The target is 4-hydroxybenzoyl-CoA thioesterase from Commensalibacter.

Target sequence: MEIMAQEGDEVLTKARLMSKDEIQNYQFRICYEDTDAGGVVYHAKYLGIAERARTECIRRLGGTVAELYYEYGQILVVRQMEIQYKKPLFLDDMANVRTSLITALGASCWLSQVFSREDEIVTEIKLQLVCLKKSDYTPSPFPRNWQKIFDALSEVNS

Starting nanobody, numbered sequentially along the chain: QVQLQESGGGLVQPGGSLRLSCAASGFTVSTYYMSWVRQAPGEGREWVSGISAGSGSTDYADSVKGRFTIARDNVKNTLYLLMDSLKSDDTAVYYCAKALHVPIKTGLLVVDSWGQGTQVTVSS

Computed backbone of the complex, before any changes:
């Protein structure tokens, strides 16, 4: 935690509490937009839902893609992804995506995103995010507050 | 495994004092933002006080500032809350919390682990 060097005159007088579970879980209702003609989630839609899930987890922890872009001149890209489609999701299902950190390096991290329906795993994703300078698309270390965000998503590997 | 064990609660009259203790194991308290959190009957959990990793800078909720003191003993790996001038509003279960992330600008405390709690009751 690197609060003191940059925030030496800031003092907390009120704090909002969230558990790790509240941060890591993102619920999503399956709508017509997500399904194909057969009433199941189209395979590519999982990627978009997963992005929304991890974006929300990071936002809950105080990081935004806008901050990364406008304050730090950086962007996130997905470099690699492994996805296993185990069971279908259907129209009107309530799905949950649990996002957790597998490992982090200076400019990259691996995340696990597990889709479930009523505690039944339906799809598993492992992906690598890379932080780049927006000016020339070269790798650049995550800002220190973002490193702490990823640490907060860390739990014993799922 | 991370474990947190609170103790020192009890029944006290208004104006009284108590010292709460939180014995920690499985991690070093000085390397995390440690907090006291309380839950009054029928209410959600409320952050009370915190102490930063390393330097040990202290933070207090407005409702307890000037009356409560957070401290830690790095040798015993123990967190303390010294409570003075207790009021009936302070009646609650008090929890020791290990935080993973404290982004000051957001005011968010991400709790990784909680203790079982110790009851503080302030009544005449």
């Amino acid at each position: 935690m690197e609060i003191m060097a940059q925030e030496g005159d800031e003092v907390l007088t009120k704090a909002r509490l969230m558990s790790k579970d509240e941060i890591q879980n993102y619920q999503f209702r399956i709508c017509y937009e997500d399904t194909d003609a057969g009433g199941v989630v189209y395979h590519a839609k999982y990627l978009g839902i997963a992005e929304r899930a991890r974006t929300e987890c990071i936002r809950r922890l105080g990081g935004t893609v806008a901050e990364l872009y406008y304050e730090y001149g950086q962007i996130l890209v997905v470099r690699q992804m492994e996805i296993q489609y185990k069971k279908p999701l259907f129209l009107d299902d309530m799905a949950n995506v649990r996002t957790s950190l597998i490992t982090a390096l200076g400019a990259s991290c691996w995340l696990s995103q597990v889709f479930s329906r009523e505690d039944e795993i339906v799809t598993e994703i492992k992906l690598q995010l890379v932080c780049l300078k927006k000016s020339d698309y070269t790798p650049s270390p995550f800002p220190r507050n973002w490193q702490k965000i990823f640490d907060a998503l860390s739990e014993v590997n799922s | 495994q991370v474990q947190l064990q609170e103790s020192g609660g009890g029944l006290v009259q208004p104006g009284g004092s108590l010292r709460l203790s939180c014995a920690a194991s499985g991690f070093t308290v000085s390397t995390y933002y440690m907090s006291w959190v309380r839950q009054a009957p029928g209410e959600g959990r409320e952050w009370v006080s915190g102490i930063s990793a390393g330097s040990g800078s202290t933070d207090y909720a407005d409702s307890v500032k000037g009356r409560f003191t957070i401290a830690r003993d790095n040798v015993k790996n123990t967190l303390y809350l010294l409570m003075d001038s207790l009021k009936s509003d302070d009646t609650a279960v008090y929890y020791c919390a290990k935080a993973l992330h404290v982004p000051i600008k957001t005011g968010l405390l991400v709790v990784d682990s909680w203790g079982q709690g110790t009851q503080v009751t302030v009544s005449s």

All structures and binding effects described here are computed predictions, and none has been measured.

What does L108I/L109I/V111I do in the binder's CDR3 loop?

The variant ranks better than the start and becomes the running best. I109 keeps the backbone hydrogen bonds to target strand residues R16 and M18, and extends its packing from L17 to L12 and A15. I111 adds contact with target L17, while I108 keeps M18 and trades R16 and L61 for R60. Fuller nonpolar packing around the paired backbones may explain the gain, though no single substitution can be credited.

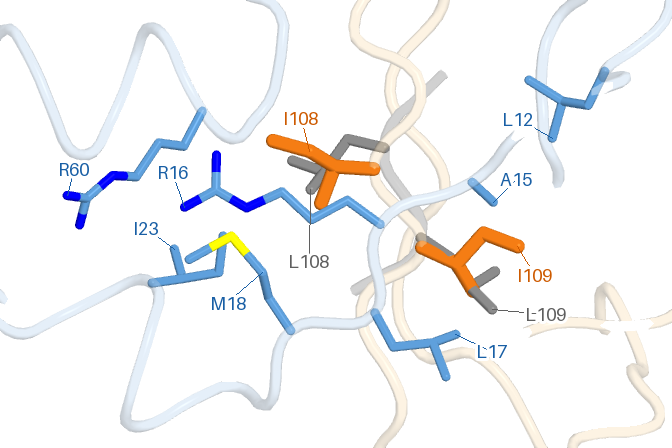
L109I and L108I near target L12, A15, L17, M18 and R60, with old side chains gray, new ones orange and target residues blue. Throughout, dashed lines are the polar contacts of just the one model drawn; the text goes by what most predictions agree on, which may be fewer bonds.

How does I104Y, also in CDR3, fare?

It ranks better and is carried forward. Isoleucine only grazes target E10, whereas tyrosine lies against E10, V11 and L12. The larger side chain appears to reach a stretch of target loop that isoleucine leaves uncovered.

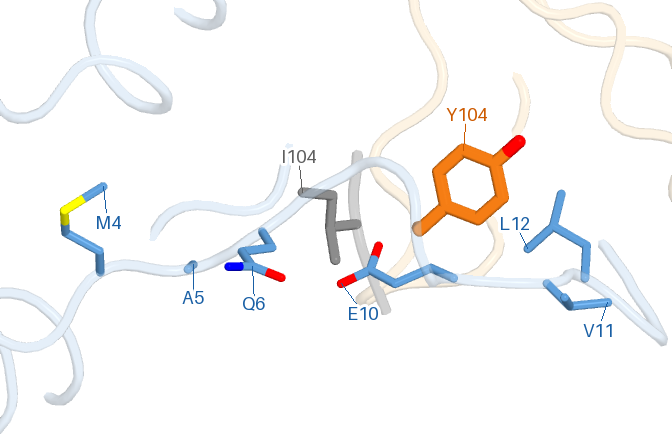
I104Y beside target E10, V11 and L12.

What about Y104N at the same position?

This ranks worse, so tyrosine stays. Asparagine retains target E10 but loses V11 and L12, probably because it is too short to reach these nonpolar neighbors.

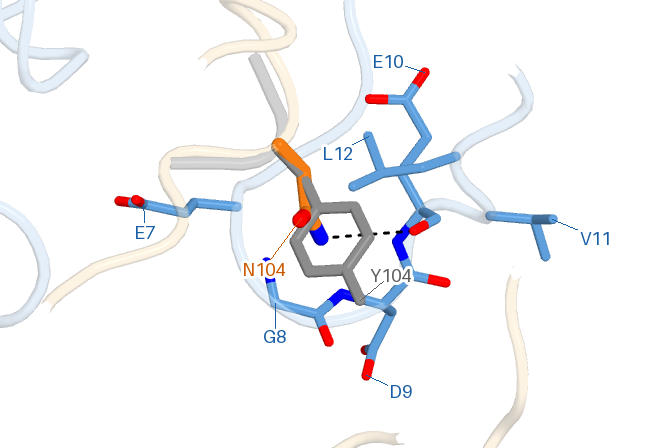
Y104N with the target stretch from E7 to L12.

What follows from P103S, one residue earlier?

The design ranks better, and serine joins the running best. Both residues rest on target L61 at the end of a helix, but binder H101 now also meets target I149. Removing proline's backbone constraint may let CDR3 settle more comfortably.

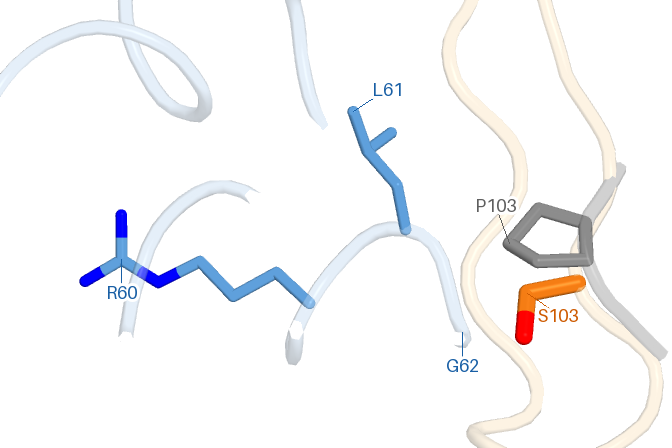
P103S next to target R60, L61 and G62.

How does Y104E/I108W/I111W compare?

It ranks far worse and is dropped. The binder can no longer be placed reliably, so its new contacts are unknown. In the running best, I108 sits against target R16, M18 and R60, and I111 against L17. Tryptophans could crowd these sites, and a glutamate at binder position 104 could repel target E10, but the effects cannot be separated.

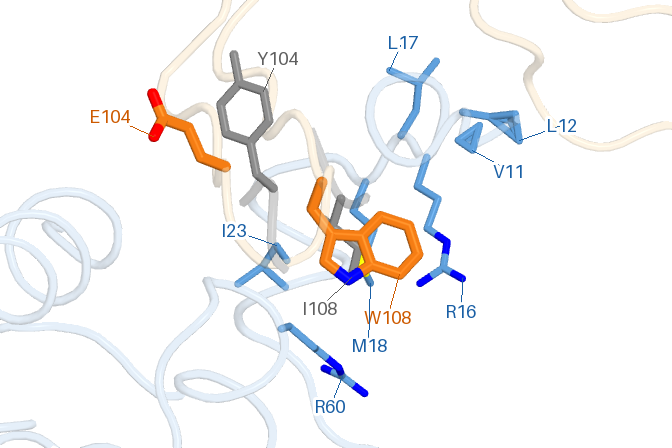
I108W and Y104E with target V11, L12, R16, M18 and R60.

What happens with H101Y in CDR3?

The variant ranks worse, and histidine is kept. Either ring forms a hydrogen bond to the backbone of target L61 and touches L61, K148, I149 and A152. However, neighboring binder L100 loses target A152, suggesting that the bigger ring shifts the loop against this helix.

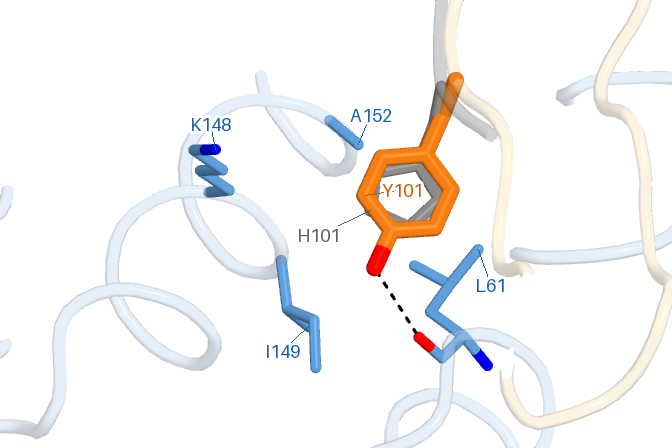
H101Y among target L61, K148, I149 and A152.

Where does V29L/A53S/I111V, spread over all three CDRs, rank?

It comes out about level, leaving the running best unchanged. Binder positions 29 and 53 have no lasting contact with the target before or after. V111 gives up packing on target L17 but preserves the backbone hydrogen bond to M18, which may matter more at this position.

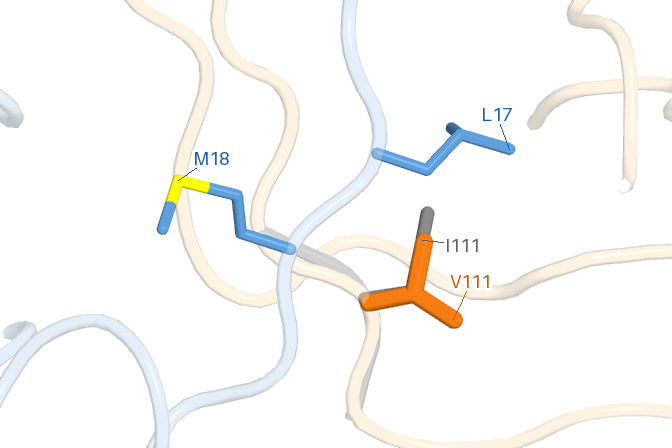
I111V beside target L17 and M18.

What is the effect of I108D?

Aspartate ranks far worse and is not adopted. Isoleucine's contacts with target R16, M18 and R60 give way to a complex with no dependable arrangement. Two arginines might seem to invite an acid, but their stems, together with methionine, probably form a greasy site where burying a charge is costly.

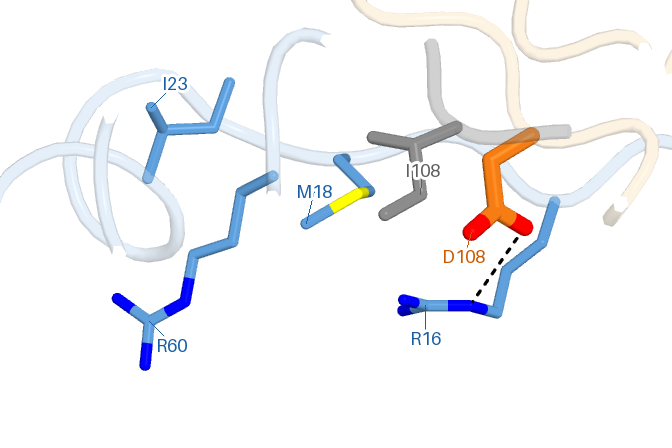
I108D amid target R16, M18, I23 and R60.

How does the binder respond to Y32H/H101R/Y104R?

It ranks far worse, and none of the three is kept. In CDR1, H32 loses a faint contact with target S158. R101 holds target L61 but leaves K148, I149 and A152, and R104 loses V11. Binder L100 also parts from target A152, and binder T106 loses its hydrogen bond to the target R60 backbone. Withdrawal from the helix carrying A152 is a plausible cause, though this variant isolates nothing.

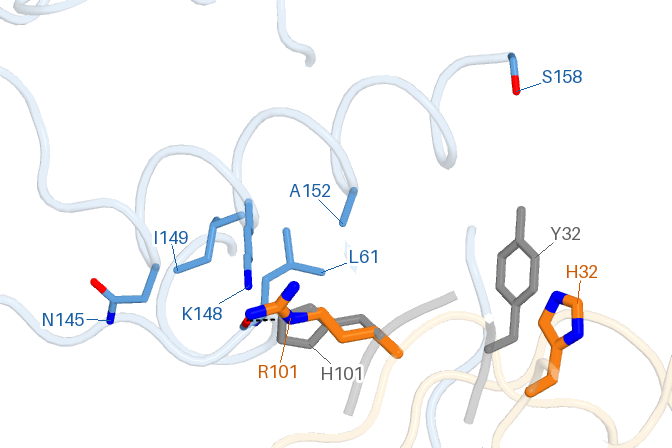
H101R and Y32H with target L61, K148, I149, A152 and S158.

What does I109D do?

This variant ranks far worse, so I109 remains. Isoleucine covers target L12, A15 and L17 while its backbone pairs with R16 and M18. With aspartate, no trustworthy binding geometry emerges. A charge likely suits this nonpolar patch poorly and may unsettle the pairing too.

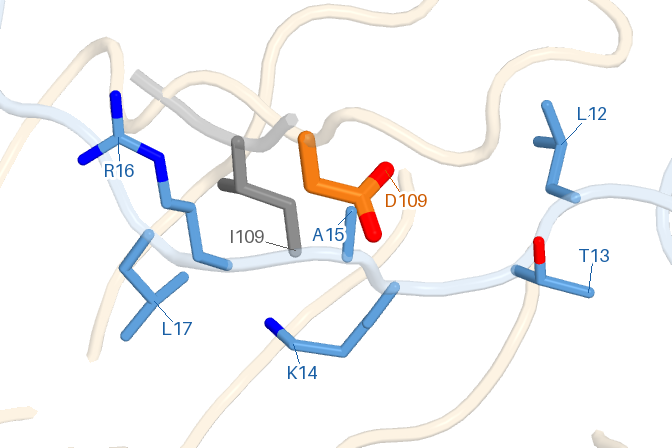
I109D along target residues L12 to L17.

And Y104R by itself?

It ranks about the same, and the running best keeps tyrosine. Arginine loses target V11 but still touches E10 and L12, adding E7 and a hydrogen bond to the E10 backbone. Reaching L12 may be what separates both from isoleucine and asparagine. The result also points toward the other substitutions, or the combination, as the trouble in Y32H/H101R/Y104R.

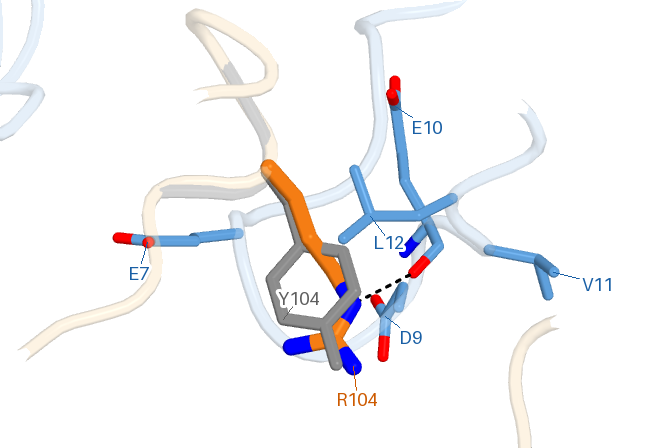
Y104R near target E7, E10, V11 and L12.

What comes of H101R/K105R/I108L?

The combination ranks far worse and is set aside. R101 again loses target K148, I149 and A152. The salt bridge from binder K105 to target E67 disappears, with R105 merely brushing E10. L108 loses target R60, as does binder T106, although binder I111 gains a backbone hydrogen bond to target K20. H101R is common to two large drops, but it is never tested alone.

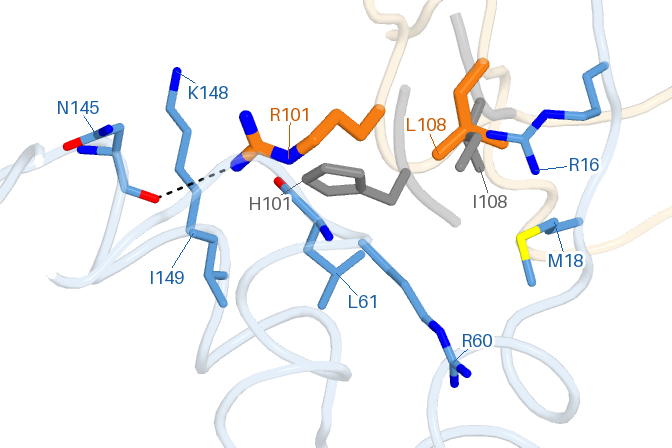
H101R and I108L with target R16, M18, R60, L61, K148 and I149.

How does I108M rank?

Worse than the running best, which keeps isoleucine. Methionine still meets target R16 and M18 but not R60, and the hydrogen bond from binder T106 to that residue goes too. Being nonpolar seems insufficient here, and isoleucine's compact, branched shape may help hold the loop in place.

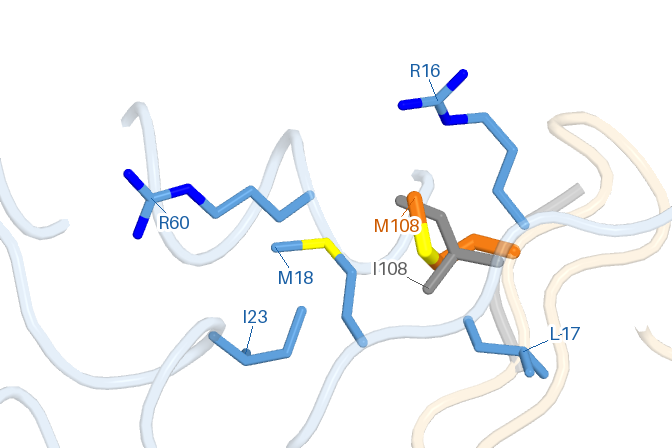
I108M beside target R16, M18, I23 and R60.

What about D59V, in CDR2?

It ranks worse, so aspartate stays. Valine touches target D9, L12 and T13, but its side chain cannot make aspartate's hydrogen bond to the L12 backbone. The surroundings rearrange: binder Y33 and V102 gain target L12, binder W47 loses K14, binder Y104 exchanges E10 for G8, and binder D62 loses its backbone bond to T13. The added packing apparently does not repay the lost hydrogen bonds.

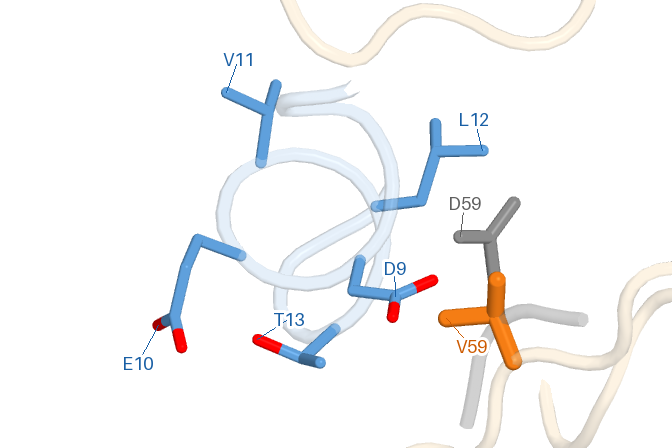
D59V with the target stretch from D9 to T13.

How does S103R/I109L/D112T fare in CDR3?

The variant ranks far worse and is not carried forward. R103 leaves target L61 for G62 and N145, bonding to the G62 backbone and forming a salt bridge with E67. T112 skims target K20, where aspartate had no stable contact. Meanwhile, binder L109 loses target L12, binder I108 loses M18, and binder T106 loses its bond to R60. These central losses may outweigh the new polar contacts, though the responsible substitution is unclear.

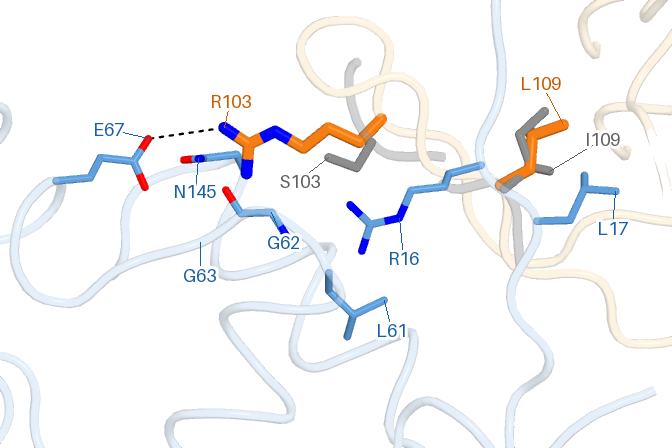
I109L and S103R with target R16, L17, L61, G62, E67 and N145.

What does I108Y bring?

Tyrosine ranks worse, and isoleucine is retained. Both contact target R16, M18 and R60, so the local contacts do not explain the difference. Binder L100 does lose target A152, hinting that the extra bulk moves other parts of CDR3.

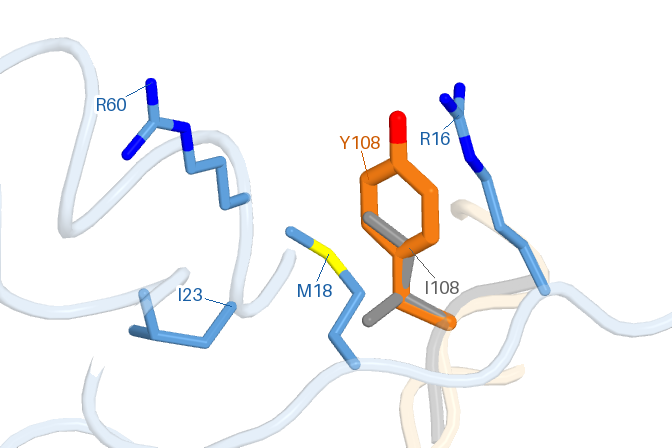
I108Y among target R16, M18, I23 and R60.

How does S103A compare?

The ranking is essentially unchanged, and serine stays. Alanine rests on target L61 as serine does. Binder L100 loses target A152 here as well, so that loss alone need not lower a design. Since alanine matches serine, the gain over proline probably reflects backbone freedom more than the hydroxyl group.

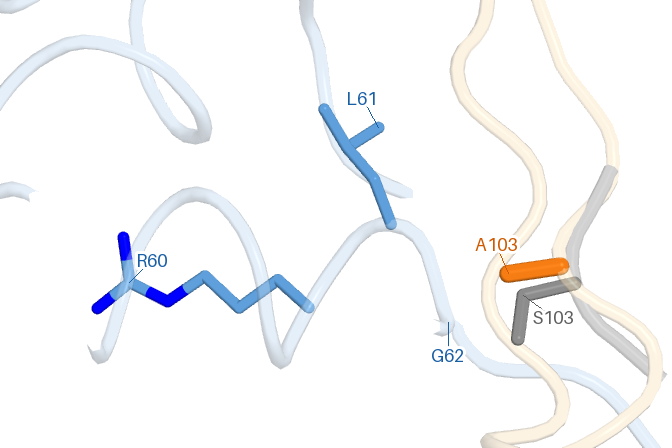
S103A next to target R60, L61 and G62.

Which design is best overall?

The one carrying P103S/I104Y/L108I/L109I/V111I, which ranks far better than the start and has a confidently predicted interface.

Its sequence: QVQLQESGGGLVQPGGSLRLSCAASGFTVSTYYMSWVRQAPGEGREWVSGISAGSGSTDYADSVKGRFTIARDNVKNTLYLLMDSLKSDDTAVYYCAKALHVSYKTGIIVIDSWGQGTQVTVSS

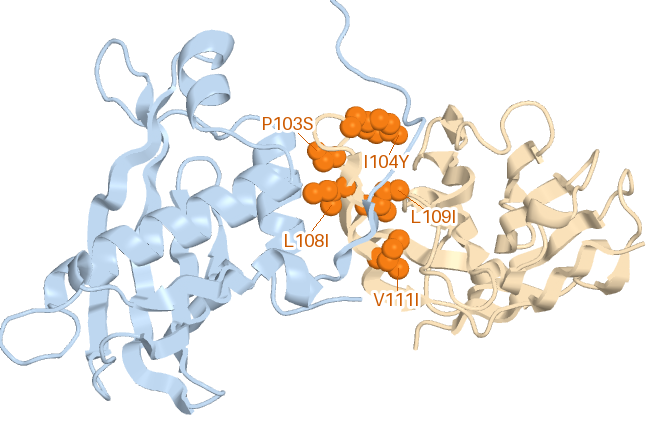
The whole final complex, with the target pale blue, the binder pale orange and the side chains that differ from the start as orange spheres.

What does this target want from a binder?

The predictions favor a CDR3 whose backbone, at positions 107, 109 and 111, pairs with target R16 and M18, surrounded by branched nonpolar side chains. Isoleucine is favored at binder positions 108 and 109, while 111 seems to accept valine too. Position 103 does best small and free of proline's ring, and 104 long enough to reach target L12, as tyrosine and arginine are. Histidine at 101 spans target L61 and the helix bearing I149, and aspartate at 59 bonds to the target L12 backbone. The best model also retains the salt bridge from binder K105 to target E67, and packing of framework V37 and W47 on target L17.

The predictions most clearly disfavor aspartate at binder position 108 or 109. They also count against methionine or tyrosine at 108, tyrosine at 101, asparagine at 104 and valine at 59. Arginine at 101 or 103 and tryptophan at 108 or 111 are suspect, but only on the evidence of combined substitutions.